# Designing a minibinder against an HU family DNA-binding protein

The target was an HU family DNA-binding protein from Shewanellaceae.

Target sequence: MNKKQLIERMAAKMAISHAQTKPQLEQILATIHQALTEGEKVYVPQFGTFELRYHLAKQGRNPQTGESIEIDGFNQPSFKPAPKLKEQVNS

Starting binder sequence: SYSEEEKRQAEAFVEWMELYLHHEFRKARGESKEEVVERVLEEMLADAPPFLRRMAELIAESVRDMLETSSGEIAKFLLYVTLDGMLAIVQ

Co-folded model of the target and the binder:
Amino acid sequence: MNKKQLIERMAAKMAISHAQTKPQLEQILATIHQALTEGEKVYVPQFGTFELRYHLAKQGRNPQTGESIEIDGFNQPSFKPAPKLKEQVNS
Amino acid sequence: SYSEEEKRQAEAFVEWMELYLHHEFRKARGESKEEVVERVLEEMLADAPPFLRRMAELIAESVRDMLETSSGEIAKFLLYVTLDGMLAIVQ
Repeated sequence: MNKKQLIERMAAKMAISHAQTKPQLEQILATIHQALTEGEKVYVPQFGTFELRYHLAKQGRNPQTGESIEIDGFNQPSFKPAPKLKEQVNS
Repeated sequence: SYSEEEKRQAEAFVEWMELYLHHEFRKARGESKEEVVERVLEEMLADAPPFLRRMAELIAESVRDMLETSSGEIAKFLLYVTLDGMLAIVQ
């Protein structure tokens, strides 16, 4: 399911239009993104945690082509699913 | 379920994409953030192991949709989060 299909499913479940649904989903994502840029975690019980993950400086290698790149240390956005969510999707 | 080899391939692929995305954003000159994300999506689709190709396509469709209505920074955020989701599904 992609973003468009998710919006369609949400609109149907909430009995509202796609035009009303799309901005709500996008605002949720933008709010989470802004919180991460400020260094905050976003914990959603039973769902997961959005947080920054630090990568040490290293050489990265494309496993398909063998291409190498040099990477500085950086923070990346990440999502860690809650144990409950992992359990539910593997039932 | 996924084999141990498939799990290793997914880990290597996702790690490469995370590092490549960061690298391309840091080194871009004269390109918009949206253009960088699109080039990275093309790389992702080219490099995805066959068993991950459908998930990579769904991710690319979602991120491209985000690019139409939001900034390249938010599209980059969505890409990082969905790559974590791909790895979580395989693990």

All structures and binding outcomes described here came from computational prediction, and none was measured.

## Helix 1 and its partners across the interface

The first candidate changed the binder's Glu18→Gln and was predicted to stabilize the complex. In helix 1, the glutamate had formed a salt bridge with target Arg53 and a hydrogen bond with target Gln76. Glutamine hydrogen-bonded to both, suggesting that a neutral amide could serve here without a charge. This candidate became the incumbent, the best design so far and the basis for further changes.

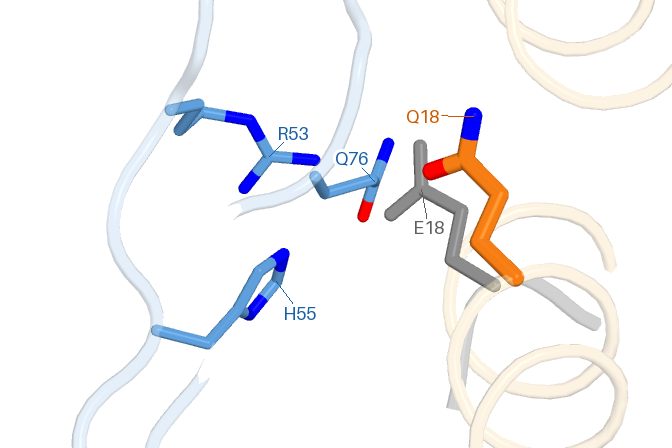
Binder Glu18→Gln near target Arg53, His55 and Gln76, with the old side chain gray, the new one orange and target residues blue. In every panel, a dashed line is a polar contact in that particular model; only those that persist from model to model count as bonds in the text.

Tyr20→Phe/Arg26→Asn/Tyr80→Trp was predicted to destabilize the complex severely. In the incumbent, binder Tyr20 had rested on target Ile69, binder Arg26 had paired with target Asp72, and Tyr80, in binder helix 4, had lain against target Gln76 and Pro77. The candidate could not be placed reliably on the target, so no single change could be blamed.

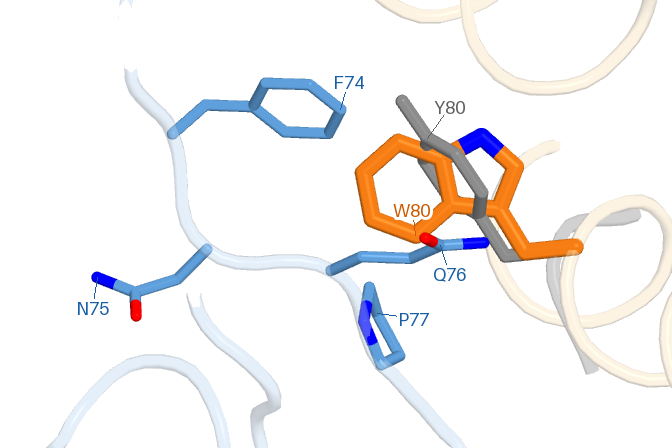
Binder Tyr80→Trp beside target Phe74, Asn75, Gln76 and Pro77.

With Ala12→Glu/Met66→Val, the prediction was a less stable complex. Binder position 12 kept its contact with target Pro63. In binder helix 3, however, Met66 had reached target Lys3, Glu26 and Leu29, while valine reached only Lys3. The shorter side chain was a plausible cause, though this pair alone could not establish that.

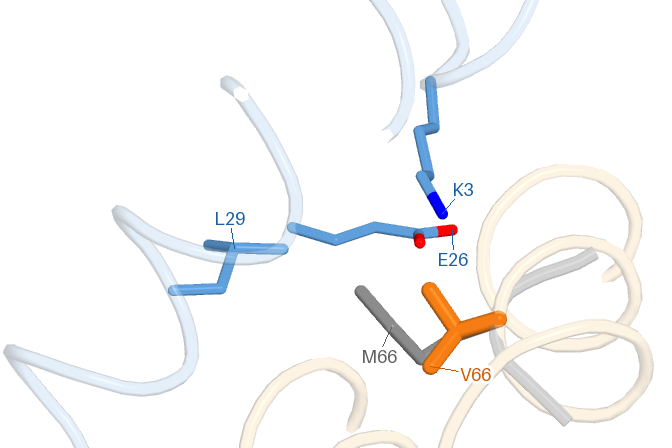
Binder Met66→Val with target Lys3, Glu26 and Leu29.

## The target's strands and the loop around Pro63

A large predicted destabilization followed Trp16→Met. This helix 1 tryptophan had spread across target Gly60, Arg61, Asn62, Pro63, Glu67 and Ile69, and methionine retained only Pro63. A flexible chain apparently could not replace the broad, flat indole ring, even though binder Tyr20 and Glu43 picked up contacts with the loop.

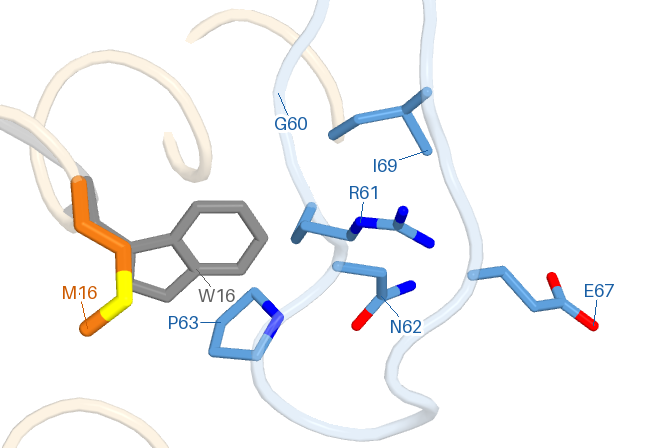
Binder Trp16→Met against target Gly60, Arg61, Asn62, Pro63, Glu67 and Ile69.

Leu19→Asn, a helical turn further along, was predicted to destabilize the complex sharply. Leucine had nestled among target His55, Lys58, Ile71 and Phe74, whereas asparagine touched only Ile71. The two side chains have similar shapes, but a polar amide is costly to bury and probably suited this largely nonpolar patch poorly.

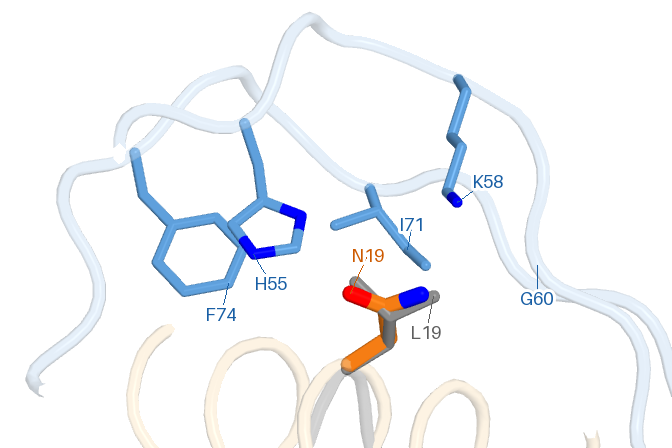
Binder Leu19→Asn among target His55, Lys58, Gly60, Ile71 and Phe74.

For His23→Ile/Arg26→Lys/Tyr80→His, the predicted loss of stability was large. Binder His23 had leaned on target Ile69 and Ile71, and the other changes again involved the salt bridge to target Asp72 and the ring over target Pro77. No dependable bound arrangement emerged, which left the cause unresolved.

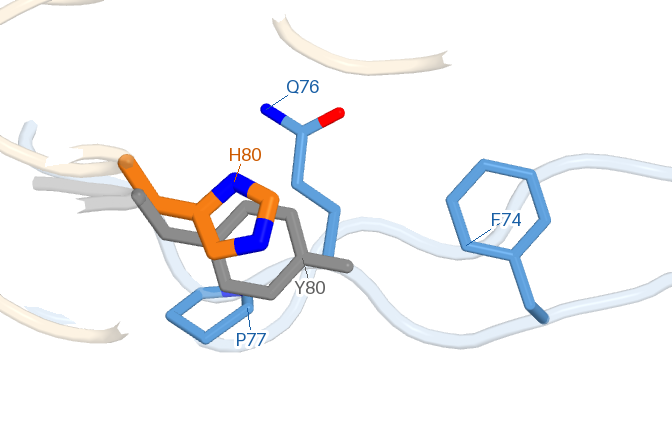
Binder Tyr80→His beside target Phe74, Gln76 and Pro77.

## Helices 3 and 4, and helix 2 at the loop

Ala12→Ser/Glu61→Tyr was predicted to destabilize the complex markedly. The new serine still touched target Pro63, and the tyrosine in helix 3 kept the hydrogen bond to target Asn2 while adding packing there. Nearby, binder Ser62 lost its hydrogen bond to the backbone of target Lys3, and binder Asp65 its salt bridge to target Lys22. These shifts did not clearly account for so large an effect.

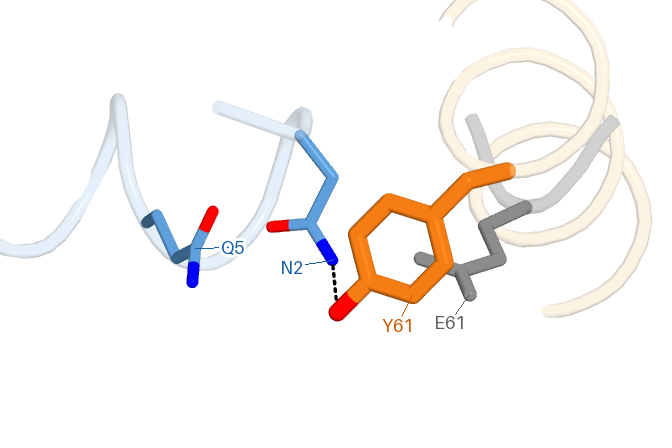
Binder Glu61→Tyr near target Asn2 and Gln5.

Thr69→Val/Val81→Ile gave a predicted stabilization. In binder helix 3, valine exchanged threonine's hydrogen bond to target Glu26 for packing against target Lys22 and Glu26, and binder Ser70 took over the hydrogen bond. In helix 4, isoleucine kept the contacts with target Ser78 and Phe79 and also reached target Phe50. Fuller nonpolar packing may explain the gain, although neither change was tested alone. This candidate became the incumbent.

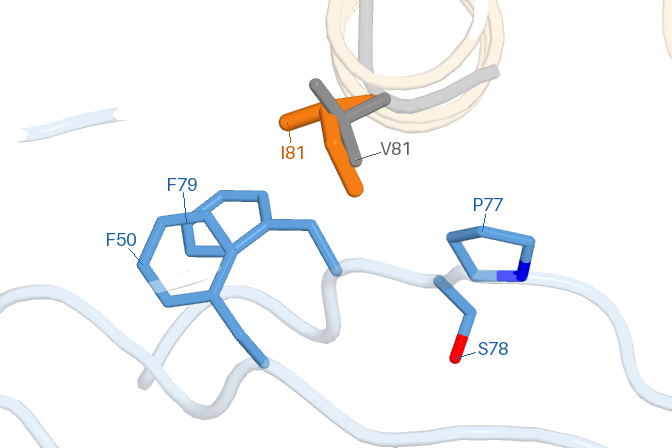
Binder Val81→Ile with target Phe50, Pro77, Ser78 and Phe79.

Glu43→Asp left the predicted stability essentially unchanged. The helix 2 glutamate had hydrogen-bonded to target Asn62 but sat close to the like charge of target Glu67. The shorter aspartate made no lasting target contact, so the lost bond and the relieved repulsion may have cancelled. The incumbent kept Glu43.

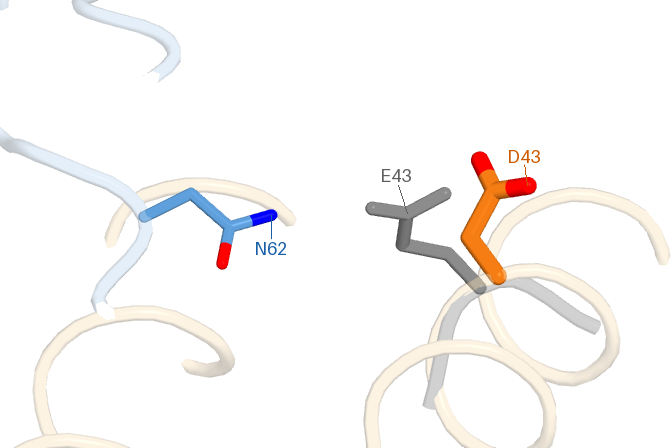
Binder Glu43→Asp near target Asn62.

Met66→Val, now on its own, was predicted to destabilize the complex. Methionine had lain against target Glu26 and Leu29, while valine only grazed target Lys3 and Leu29. This isolated the change from its earlier pairing and suggested that the position needed reach, although valine's weaker preference for helices may also have mattered.

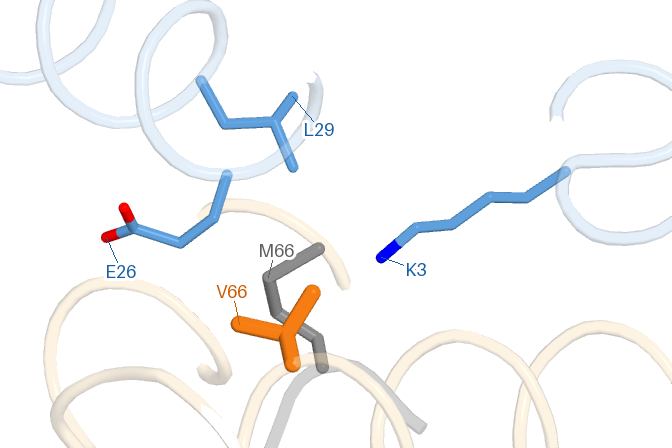
Binder Met66→Val with target Lys3, Glu26 and Leu29.

The combination Arg26→Gln/Met66→Gln/Val69→Ile lowered the predicted stability. Binder Gln26 gave up the salt bridge to target Asp72, while binder Ile69 kept valine's partners. Binder Gln66 hydrogen-bonded to target Lys3 instead of packing on target Glu26 and Leu29. That fitted a need for a long nonpolar side chain at 66, but the changes could not be separated.

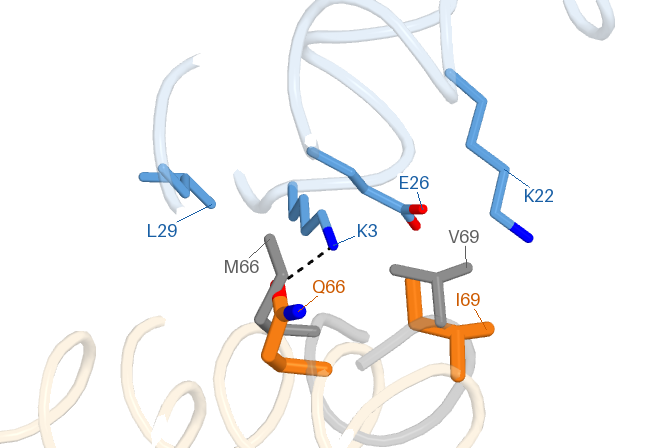
Binder Met66→Gln/Val69→Ile with target Lys3, Lys22, Glu26 and Leu29.

## The pocket around Leu29 and Leu36

Phe77→Val was predicted to destabilize the complex profoundly. From binder helix 4, the phenyl ring had occupied a pocket lined by target Leu29, Ile32, His33, Leu36 and Pro77. Valine reached only the proline. Since it too is hydrophobic, the pocket seemed to require bulk as well as nonpolar character.

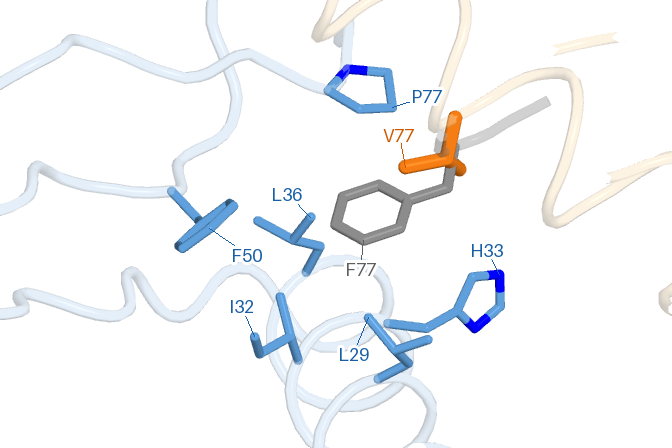
Binder Phe77→Val among target Leu29, Ile32, His33, Leu36, Phe50 and Pro77.

Phe77→Glu/Gln91→Lys brought a steep predicted drop in stability, and no trustworthy placement of the binder was found. Gln91, at the binder's end, had made no steady contact with the target. The likelier cause was therefore replacing the ring with a carboxylate at a hydrophobic pocket, though that change was not isolated.

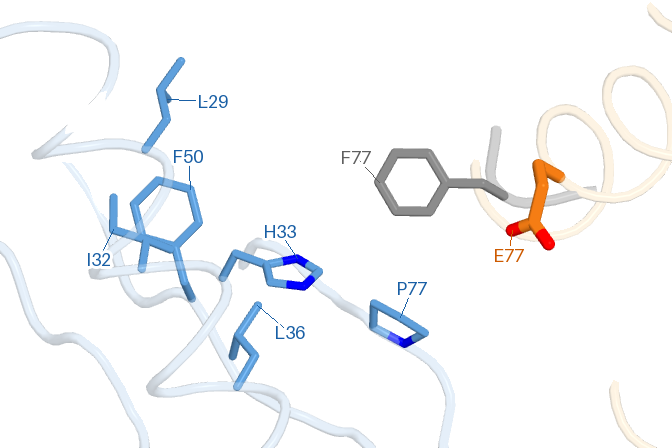
Binder Phe77→Glu among target Leu29, Ile32, His33, Leu36, Phe50 and Pro77.

## Polar edges and the face of helix 1

Asp65→Asn made no appreciable difference to the predicted stability, and the incumbent stayed. The helix 3 aspartate had rested against target Lys3, and asparagine rested against target Lys22 instead. A negative charge seemed dispensable here, even beside lysines.

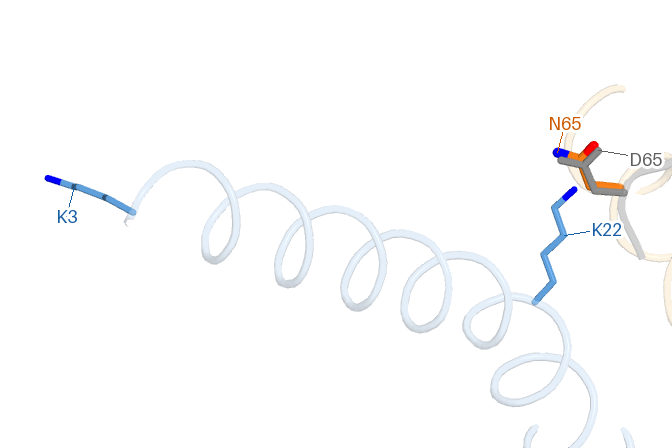
Binder Asp65→Asn near target Lys3 and Lys22.

The candidate carrying Tyr20→Ala/Asp47→Glu/Glu73→Asn was predicted to form a far less stable complex. Binder Glu47 preserved the contacts with target Asn62 and Gln64, and binder position 73 merely brushed target His33 before and after. Alanine, however, lost most of the tyrosine's packing on target Ile69. That made binder position 20 a reasonable suspect, though binder Glu43 and Glu68 also lost polar contacts.

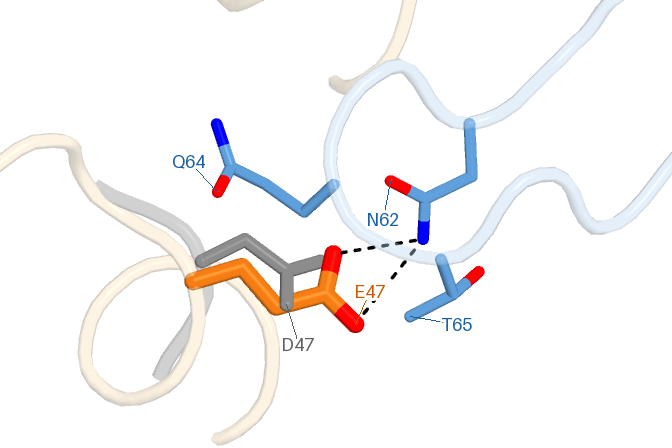
Binder Asp47→Glu near target Asn62, Gln64 and Thr65.

Arg26→Gln/Glu68→Met/Gly85→Leu was predicted to stabilize the complex. The binder lost the salt bridges from Arg26 to target Asp72 and from Glu68 to target Lys22, and none of the new side chains held a steady target contact. The contacts therefore did not explain the gain. Leucine favors helices much more than glycine does and may have firmed up helix 4, but this remained a guess. All three changes passed into the new incumbent.

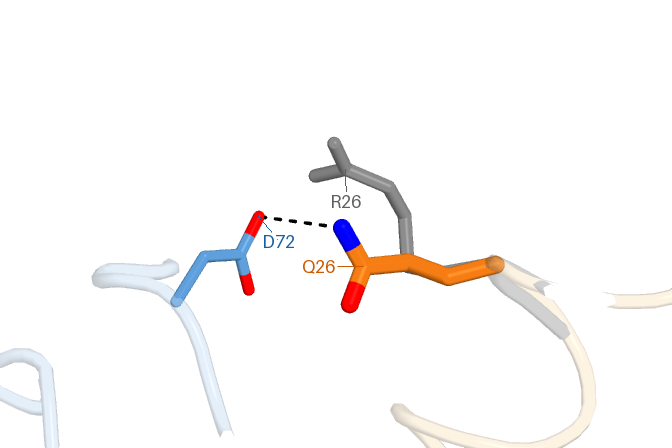
Binder Arg26→Gln near target Asp72.

With Ala12→Arg/Leu19→Phe, the complex was predicted to be strongly destabilized. The arginine still touched target Pro63, and the phenylalanine kept leucine's contacts with target Lys58, Ile71 and Phe74 while adding target His55. Elsewhere, binder Trp16 lost target Glu67, and binder Asp65 lost its salt bridge to target Lys22. The bulkier side chains may have shifted the fit, but the contacts gave no clear cause.

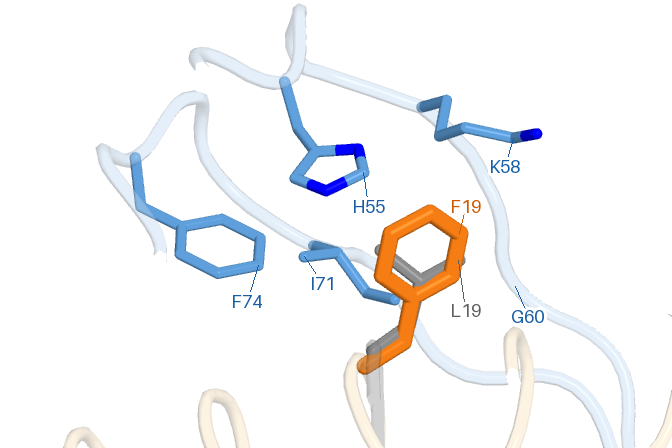
Binder Leu19→Phe among target His55, Lys58, Gly60, Ile71 and Phe74.

## What the target wants from a binder

The best design carried Glu18→Gln/Arg26→Gln/Glu68→Met/Thr69→Val/Val81→Ile/Gly85→Leu. Its interface was modelled with confidence, and its complex was predicted to be far more stable than the starting one.

Final binder sequence: SYSEEEKRQAEAFVEWMQLYLHHEFQKARGESKEEVVERVLEEMLADAPPFLRRMAELIAESVRDMLMVSSGEIAKFLLYITLDLMLAIVQ

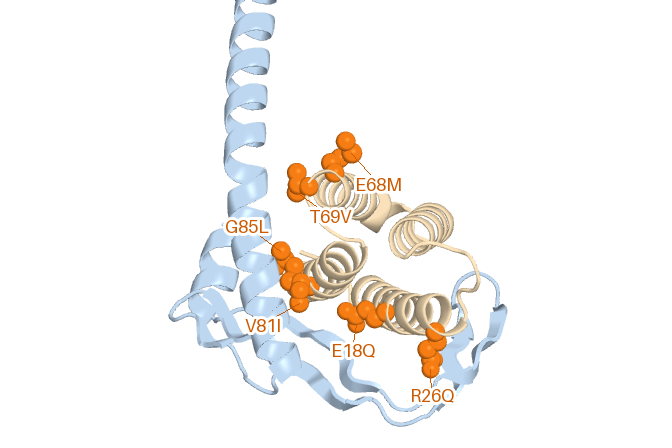
The whole final complex, with the target pale blue, the binder pale orange and side chains that differ from the start as orange spheres.

The predictions favored a binder anchored by well-fitted hydrophobic side chains. Binder Trp16 supplied a broad ring across the target's Pro63 region, Leu19 a medium-sized nonpolar group against target Ile71 and Phe74, and Phe77 a bulky ring for the pocket around target Leu29 and Leu36. Binder Met66 added a long nonpolar reach toward target Glu26 and Leu29. Binder Val69 and Ile81 were favored as a pair, and neutral Gln18 was preferred to glutamate beside target Gln76.

The predictions argued against shrinking the side chains at binder positions 16, 66 and 77, or making position 19 polar. More tentatively, they favored keeping binder Ala12, Tyr20 and Tyr80, which were altered only in combinations that fared worse. Charge at the edges appeared more negotiable: binder positions 43 and 65 tolerated conservative changes, and the best design did without the salt bridges from positions 26 and 68.